Editing a nanobody against a Rieske protein

The starting design is a 126-residue nanobody whose three binding loops, CDR1, CDR2 and CDR3, all rest on a Rieske (2Fe-2S) protein from an Omnitrophica bacterium. All structures and binding effects described here are computed, and none is measured.

Target sequence: MPEYIPVFDVQDLPEEGLKALEVNGRAILIGRVNHQLVAFLDRCPHAAKPLKIGKLRGTELKCAWHGWTFDVLTGKSVPDHPAFRLTQYPVKIEGSKVLIIPPEPPQTSSL

Starting binder: QVQLVESGGGLVQAGGSLRLSCAVSGRISSASAMGWFRQAPGKEREFVATIDWGDGDTLYADSVKGRFTISRDTAKNMVFLQMNSLKIEDTALYYCAVQQFIEVNTDNLSDQFDYWGQGTQVTVSS

Predicted structure:
């Protein structure tokens, strides 16, 4: 069963904006946008470039390399192309902690 | 706490080359981005180049593509800017910076960088 893990204290969560952190070897963007918790992989689904240097206007994050835009609440591209969506993670606040169901660790060769 | 110290600036003739260095004290998260910015007298600070600390992906301003190369040495905690084919227009104070945070509704990429060095002067003469 997938389980939530704590990633940081609520008081370190920006009121509006995203924080980049590494979870299980993957760069994740976590924060509040339009007063809603979001968590998603720091990878543009179009070309796998980091999203962290993109421009966030309202709920829309524009990738700096090719200008693809995503709604960070829904994960959908704008305009929506179902093949190109953010990889989102469940996120919640419980007590004083922000929790996510983390990404799977990067795969290694079978041993 | 992160502190940044740039070096390698100086006077160079147009067409010449110069290599800037940025020594970073403190830990840099693999999720962070590092950048170079510059500010000419009477102008606003402008983006030059950025590099993802973890995977090394780079992005350049159009005005420097093909002439400048950003790189990093994670073992030495350093960032570099190799500047070739320098032009008089490249004259500016060059800053190294670290991004830890993405802000909502910002128009300037520099607003997303939290820690800055003091800058190193690059002067290109004819």
């Amino acid at each position: 069963m997938p389980e939530y893990i704590p990633v940081f204290d609520v008081q370190d969560l920006p009121e509006e904006g995203l924080k980049a952190l590494e979870v299980n070897g993957r760069a994740i963007l976590i924060g509040r946008v339009n007063h809603q918790l979001v968590a998603f992989l720091d990878r543009c689904p179009h070309a796998a470039k980091p999203l962290k240097i993109g421009k966030l206007r309202g709920t829309e994050l524009k990738c700096a390399w090719h200008g693809w835009t995503f709604d960070v609440l829904t994960g959908k591209s704008v305009p929506d192309h179902p093949a190109f969506r953010l990889t989102q993670y469940p996120v919640k606040i419980e007590g004083s902690k922000v929790l996510i169901i983390p990404p799977e660790p990067p795969q290694t060769s079978s041993l | 706490q992160v502190q940044l110290v740039e070096s390698g600036g100086g006077l160079v003739q147009a067409g010449g080359s110069l290599r800037l260095s940025c020594a970073v004290s403190g830990r840099i998260s693999s999720a962070s981005a590092m950048g170079w910015f510059r500010q000419a007298p009477g102008k606003e600070r402008e983006f030059v180049a950025t590099i993802d600390w973890g995977d090394g992906d780079t992005l350049y301003a159009d005005s420097v593509k093909g002439r400048f190369t950003i790189s990093r040495d994670t073992a030495k905690n350093m960032v570099f800017l190799q500047m070739n084919s320098l032009k008089i227009e490249d004259t500016a104070l060059y800053y190294c910076a670290v991004q830890q945070f993405i802000e909502v509704n910002t128009d300037n990429l520099s607003d997303q960088f939290d820690y800055w060095g003091q800058g190193t002067q690059v002067t290109v003469s004819s």

Residues are numbered sequentially along each chain, without an antibody numbering scheme. CDR1 lies against the target's Ala20 to Glu22, CDR2 covers its Pro50, Ile53 and Trp65, and CDR3 forms backbone hydrogen bonds with its Leu18 and Leu56. All three loops touch target Lys52. Every edit is to the binder, and each candidate is built on the best design so far.

The first candidate is S32N, in CDR1, and predicted binding comes out stronger than for the starting design. Serine only grazes target Lys52, while asparagine also brushes Ala20. Elsewhere, the binder's Ala31 gains contact with target Glu22, and its Ile102 with target Leu56. The benefit may therefore come from how the loops settle. S32N is carried forward.

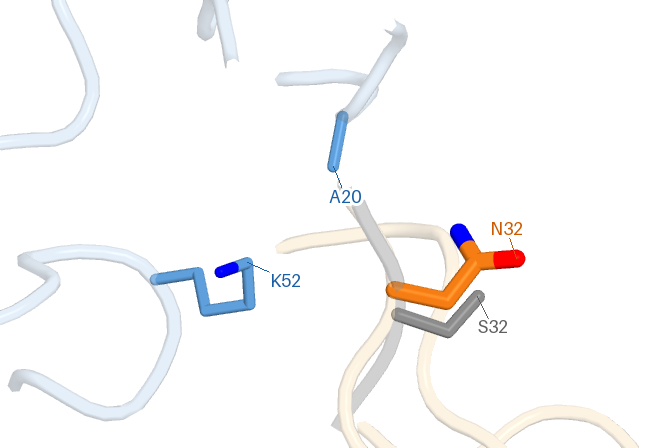
S32N beside target Ala20 and Lys52, with the old side chain gray, the new one orange and target residues blue. Dashes in these pictures mark polar contacts in a single prediction; the text follows the consensus of the predictions, so the two can differ.

N32H/L59I behaves in the model as a badly compromised binder. In CDR2, Ile59 keeps leucine's contacts with target Ile53 and Trp65 and adds Ala64. In CDR1, His32 no longer reaches target Ala20, and neighboring Ala31 loses its contact with target Ala27 and its backbone hydrogen bond to Lys52. A disturbed CDR1 is plausible, but either edit could be responsible.

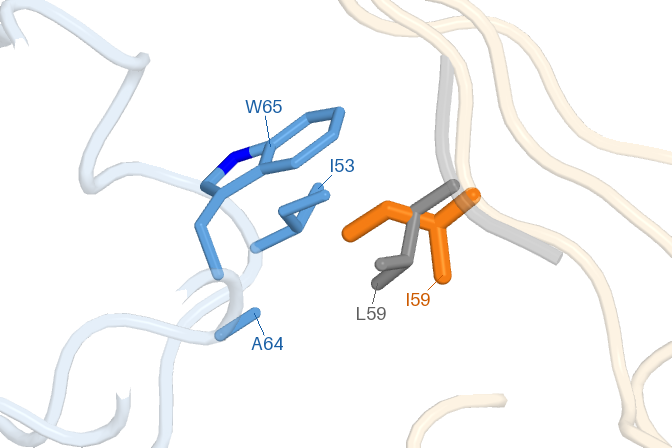
L59I with target Ile53, Ala64 and Trp65.

Carrying Q99Y in CDR3, the binder forms a weaker predicted interaction than the best design so far. Tyrosine keeps glutamine's contact and hydrogen bond with target Lys52 and adds packing on Ala20. However, binder Gln100 loses its backbone bond to that alanine, and binder Ala31 loses its bond to Lys52. The ring seems to make room for itself at its neighbors' expense.

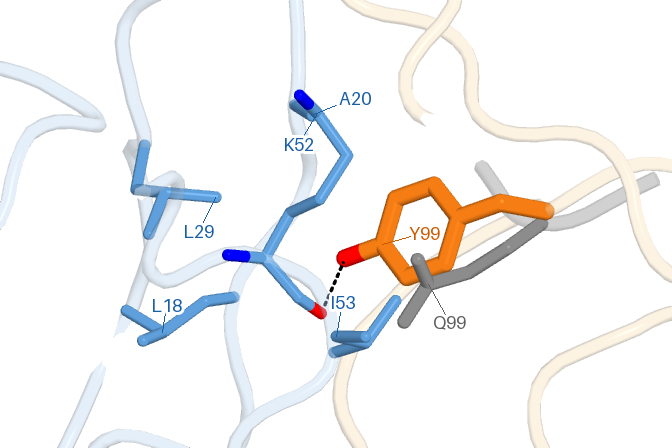
Q99Y among target Leu18, Ala20, Leu29, Lys52 and Ile53.

N105D, in CDR3, makes no real difference to predicted binding and is not kept. Both residues hydrogen bond to the backbone of target Leu56 and Gly58. Aspartate has nearly the shape of asparagine, and its charge finds no new partner.

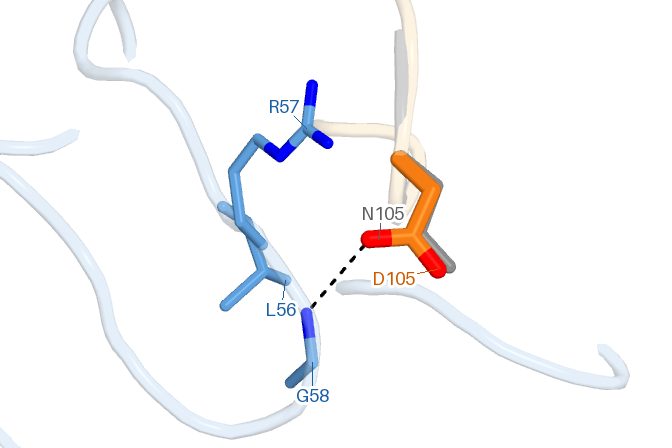
N105D beside target Leu56, Arg57 and Gly58.

V104I likely leaves the binder on par with the best design so far. This CDR3 valine packs against target Glu16 and Leu56, and isoleucine extends to Gly17 and Val33 as well. There is apparently room for the extra carbon but little reward, so valine stays.

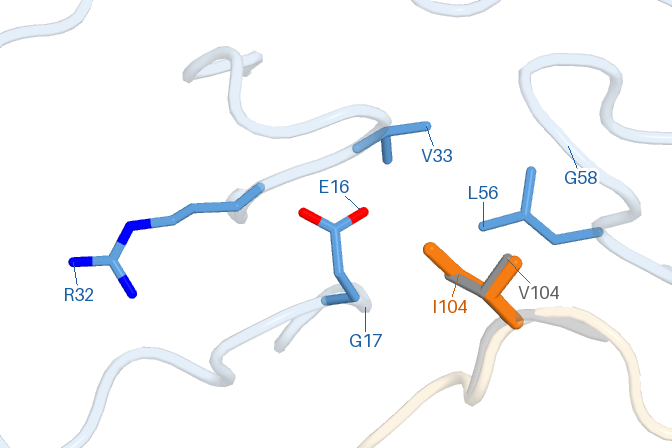
V104I with target Glu16, Gly17, Val33 and Leu56.

Once D52N is made in CDR2, the binder is expected to grip far more loosely. Its Asp52 forms a salt bridge with target Lys52, though it also lies near the like charge of target Asp42. Asparagine removes that repulsion and still touches Pro50, but offers the lysine only a neutral hydrogen bond. The salt bridge appears to be worth much more than the repulsion costs.

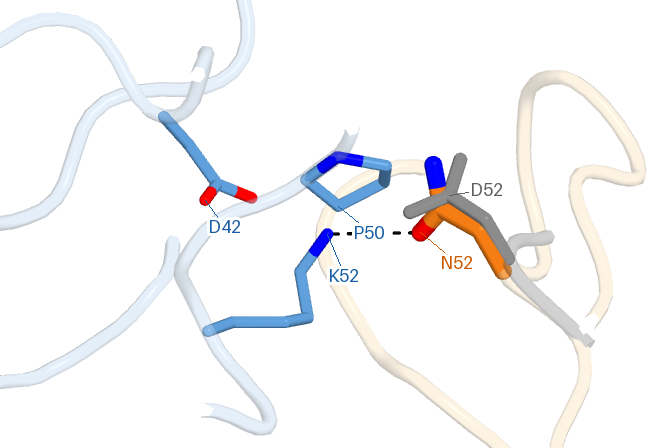
D52N with target Asp42, Pro50 and Lys52.

With A31K/L109M, predicted binding comes out far weaker, and no reliable bound structure emerges. Before the edits, Ala31 in CDR1 nestles against target Ala20, Leu21, Glu22 and Ala27, while Leu109 in CDR3 rests on target Ile53. Lysine may be too long for that niche, although this candidate cannot separate the two edits.

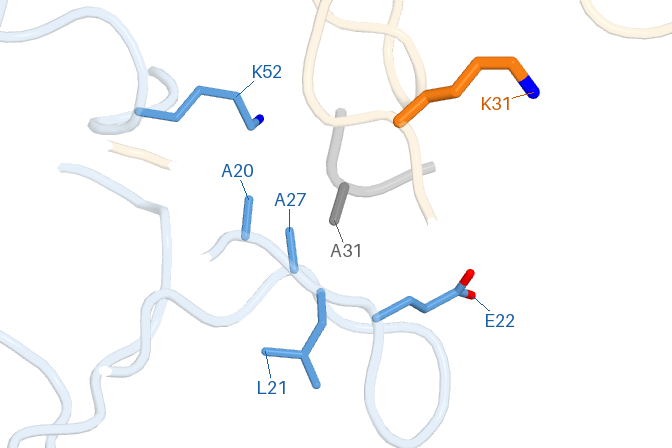
A31K laid onto the earlier design's pose, near target Ala20, Leu21, Glu22, Ala27 and Lys52.

A31M alone also behaves as a severely compromised binder in the model, again without a dependable placement. Methionine is uncharged and flexible, so size is the likely problem. Alanine's methyl group probably lets the loop come close enough for its backbone to bond to target Lys52.

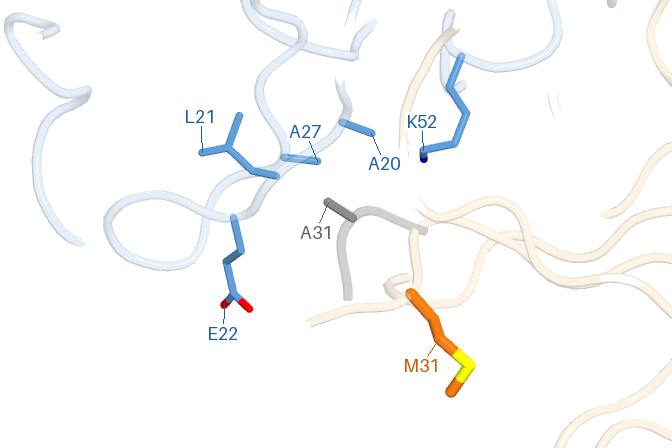
A31M laid onto the earlier design's pose, near target Ala20, Leu21, Glu22, Ala27 and Lys52.

Carrying I102F/E103D in CDR3, the binder forms a much weaker predicted interaction. Ile102 packs on target Leu18, Lys52 and Leu56. Phenylalanine keeps the backbone bond to Leu18 and reaches Leu29, Gly54 and Leu61, but leaves Leu56. The shorter Asp103 gives up glutamate's faint touch on that same leucine. The ring may wedge in awkwardly, but the contacts do not settle which edit hurts.

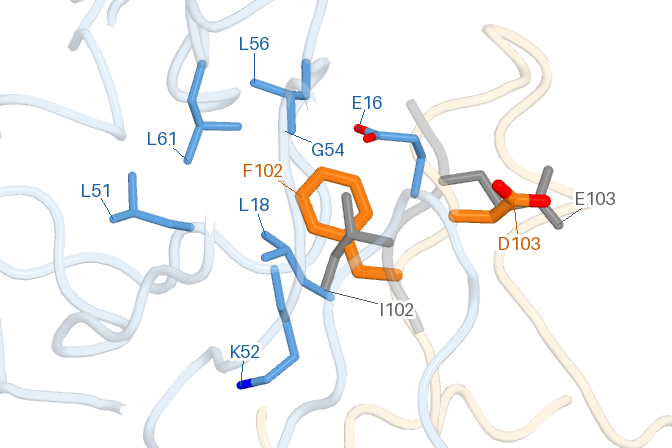
I102F/E103D with target residues including Leu18, Lys52, Gly54, Leu56 and Leu61.

D57S, in CDR2, makes the binder engage the target better in the prediction. Aspartate has a salt bridge to target Lys49 and touches Pro50. Serine gives up the bridge and lies against both Pro50 and Trp65, while binder Asp55 also comes to rest on Pro50. A small neutral residue may suit these rings better than a carboxylate, which is costly to strip of water. D57S is carried forward.

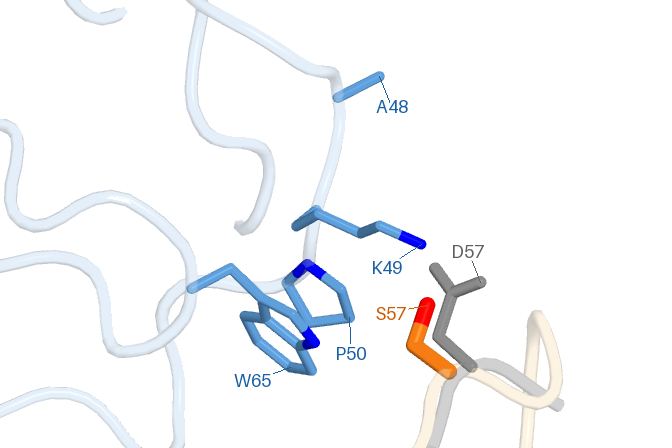
D57S with target Ala48, Lys49, Pro50 and Trp65.

I102P likely leaves binding level with the best design so far. Proline preserves the backbone bond to target Leu18 and the packing on Leu18 and Lys52, while trading Leu29 and Leu56 for Lys19. Its ring may stiffen CDR3 enough to offset the lost hydrophobic contact. Isoleucine stays in place.

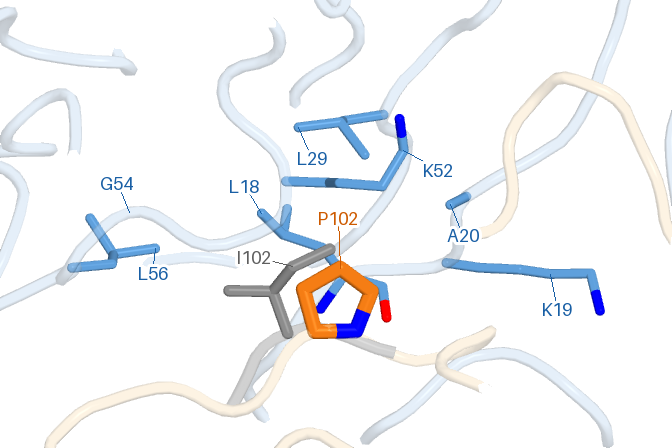
I102P among target Leu18, Lys19, Leu29, Lys52 and Leu56.

Once S57Y/T58W is made, the predicted grip loosens. Tyr57 adds target Lys49 to serine's contacts, but Trp58 only skims target Trp65, where threonine has a backbone hydrogen bond. Binder Asp55 also leaves target Pro50. Together, the two large rings may keep CDR2 from lying close.

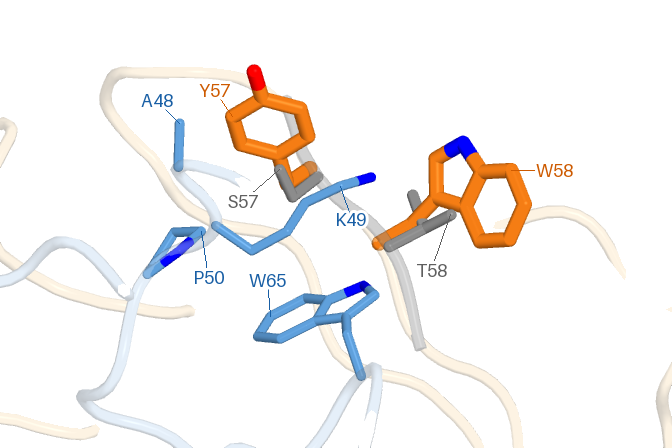
S57Y/T58W with target Ala48, Lys49, Pro50 and Trp65.

With A33R/D107E, computed binding comes out far weaker, and the model cannot place the binder with confidence. Ala33 in CDR1 packs against target Lys52, so arginine would bring bulk and positive charge beside a lysine. Asp107 in CDR3 pairs with target Arg57, and the longer glutamate could upset that geometry. Either change might account for the loss.

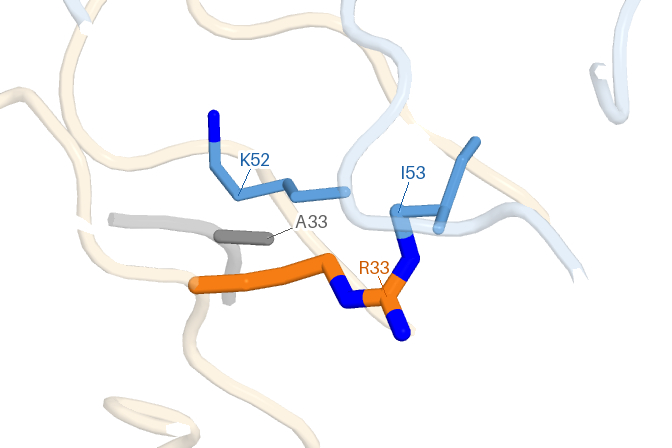
A33R beside target Lys52 and Ile53.

S57D/T106V behaves in the model as the equal of the best design so far and is not adopted. Restoring Asp57 recovers the salt bridge to target Lys49 but gives up serine's packing on Trp65. In CDR3, Thr106 has no lasting target contact, whereas valine brushes target Leu56. Since aspartate fared worse than serine earlier, the tie suggests that valine makes up the difference.

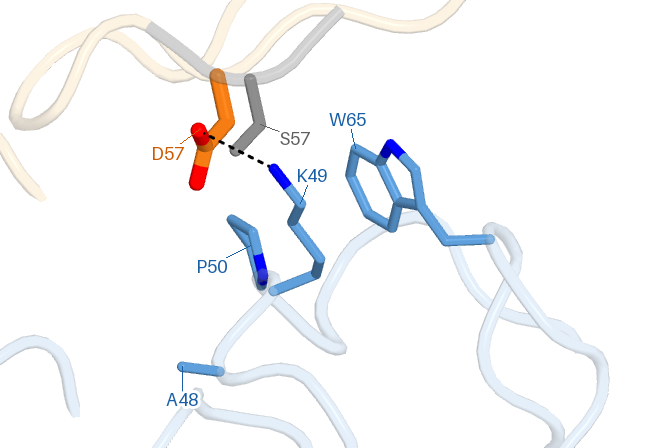
S57D with target Ala48, Lys49, Pro50 and Trp65.

Carrying I102P/T106V, the binder forms a stronger predicted interaction than the best design so far. Pro102 again holds target Leu18, Lys19 and Lys52, Val106 lightly touches target Lys55 and Arg57, and binder Val104 gains target Gly17. Proline alone was neutral, which points to valine or to the combination. Such light contacts explain little, so the gain may lie in the shape of CDR3. Both edits are carried forward.

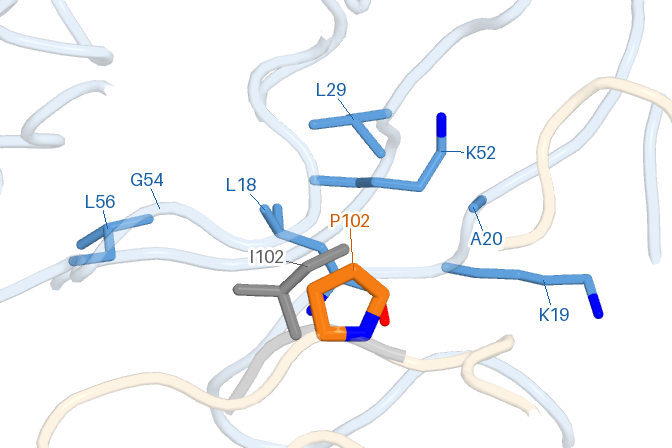
I102P among target Leu18, Lys19, Leu29, Lys52 and Leu56.

A31D makes predicted binding far worse and leaves no trustworthy bound structure. Aspartate would push a charged group into alanine's place against target Ala20, Leu21 and Ala27, near the acidic Glu22. Positive, neutral and negative replacements have all fared badly here, which fits a shortage of space.

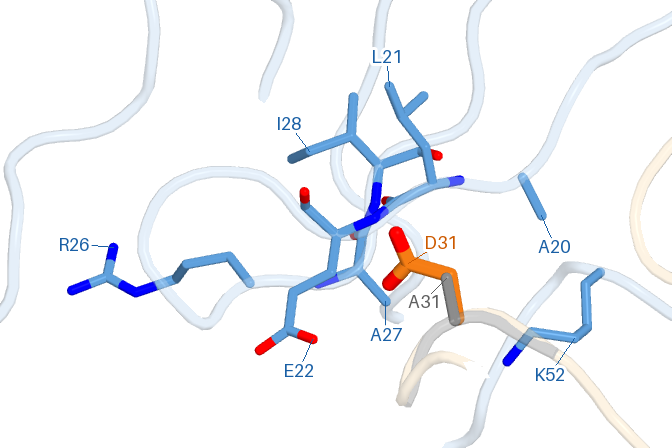
A31D laid onto the earlier design's pose, near target Ala20, Leu21, Glu22, Ala27 and Lys52.

The best design overall carries S32N/D57S/I102P/T106V. It is predicted to bind far better than the starting design, and its interface is modelled with confidence.

Final binder: QVQLVESGGGLVQAGGSLRLSCAVSGRISSANAMGWFRQAPGKEREFVATIDWGDGSTLYADSVKGRFTISRDTAKNMVFLQMNSLKIEDTALYYCAVQQFPEVNVDNLSDQFDYWGQGTQVTVSS

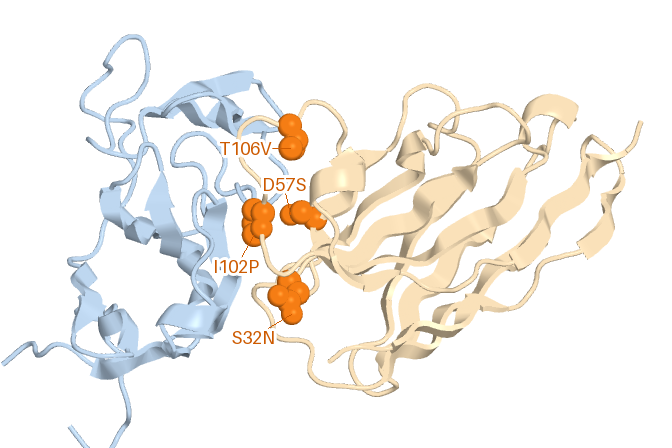
The whole final complex, with the target pale blue, the binder pale orange and side chains that differ from the start as orange spheres.

For this target, the predictions favor a close fit around its Lys52. On the binder, that means a negative charge at position 52, a very small alanine at 31 and glutamine rather than tyrosine at 99, with Ala33 left in place and asparagine preferred to serine at 32. Against the target's Pro50 and Trp65, they favor a small neutral serine at binder position 57, alongside the original Thr58 and Leu59.

In CDR3, the favored design keeps backbone bonds from binder positions 100, 102 and 105 to target Ala20, Leu18 and Leu56, and pairs binder Asp107 with target Arg57. Pro102 and Val106 do well together, while 104 tolerates isoleucine and 105 tolerates aspartate. The predictions argue against enlarging Ala31, neutralizing binder Asp52 or adding aromatic bulk to the loops, since every candidate with a new aromatic ring fares worse even where it touches more of the target.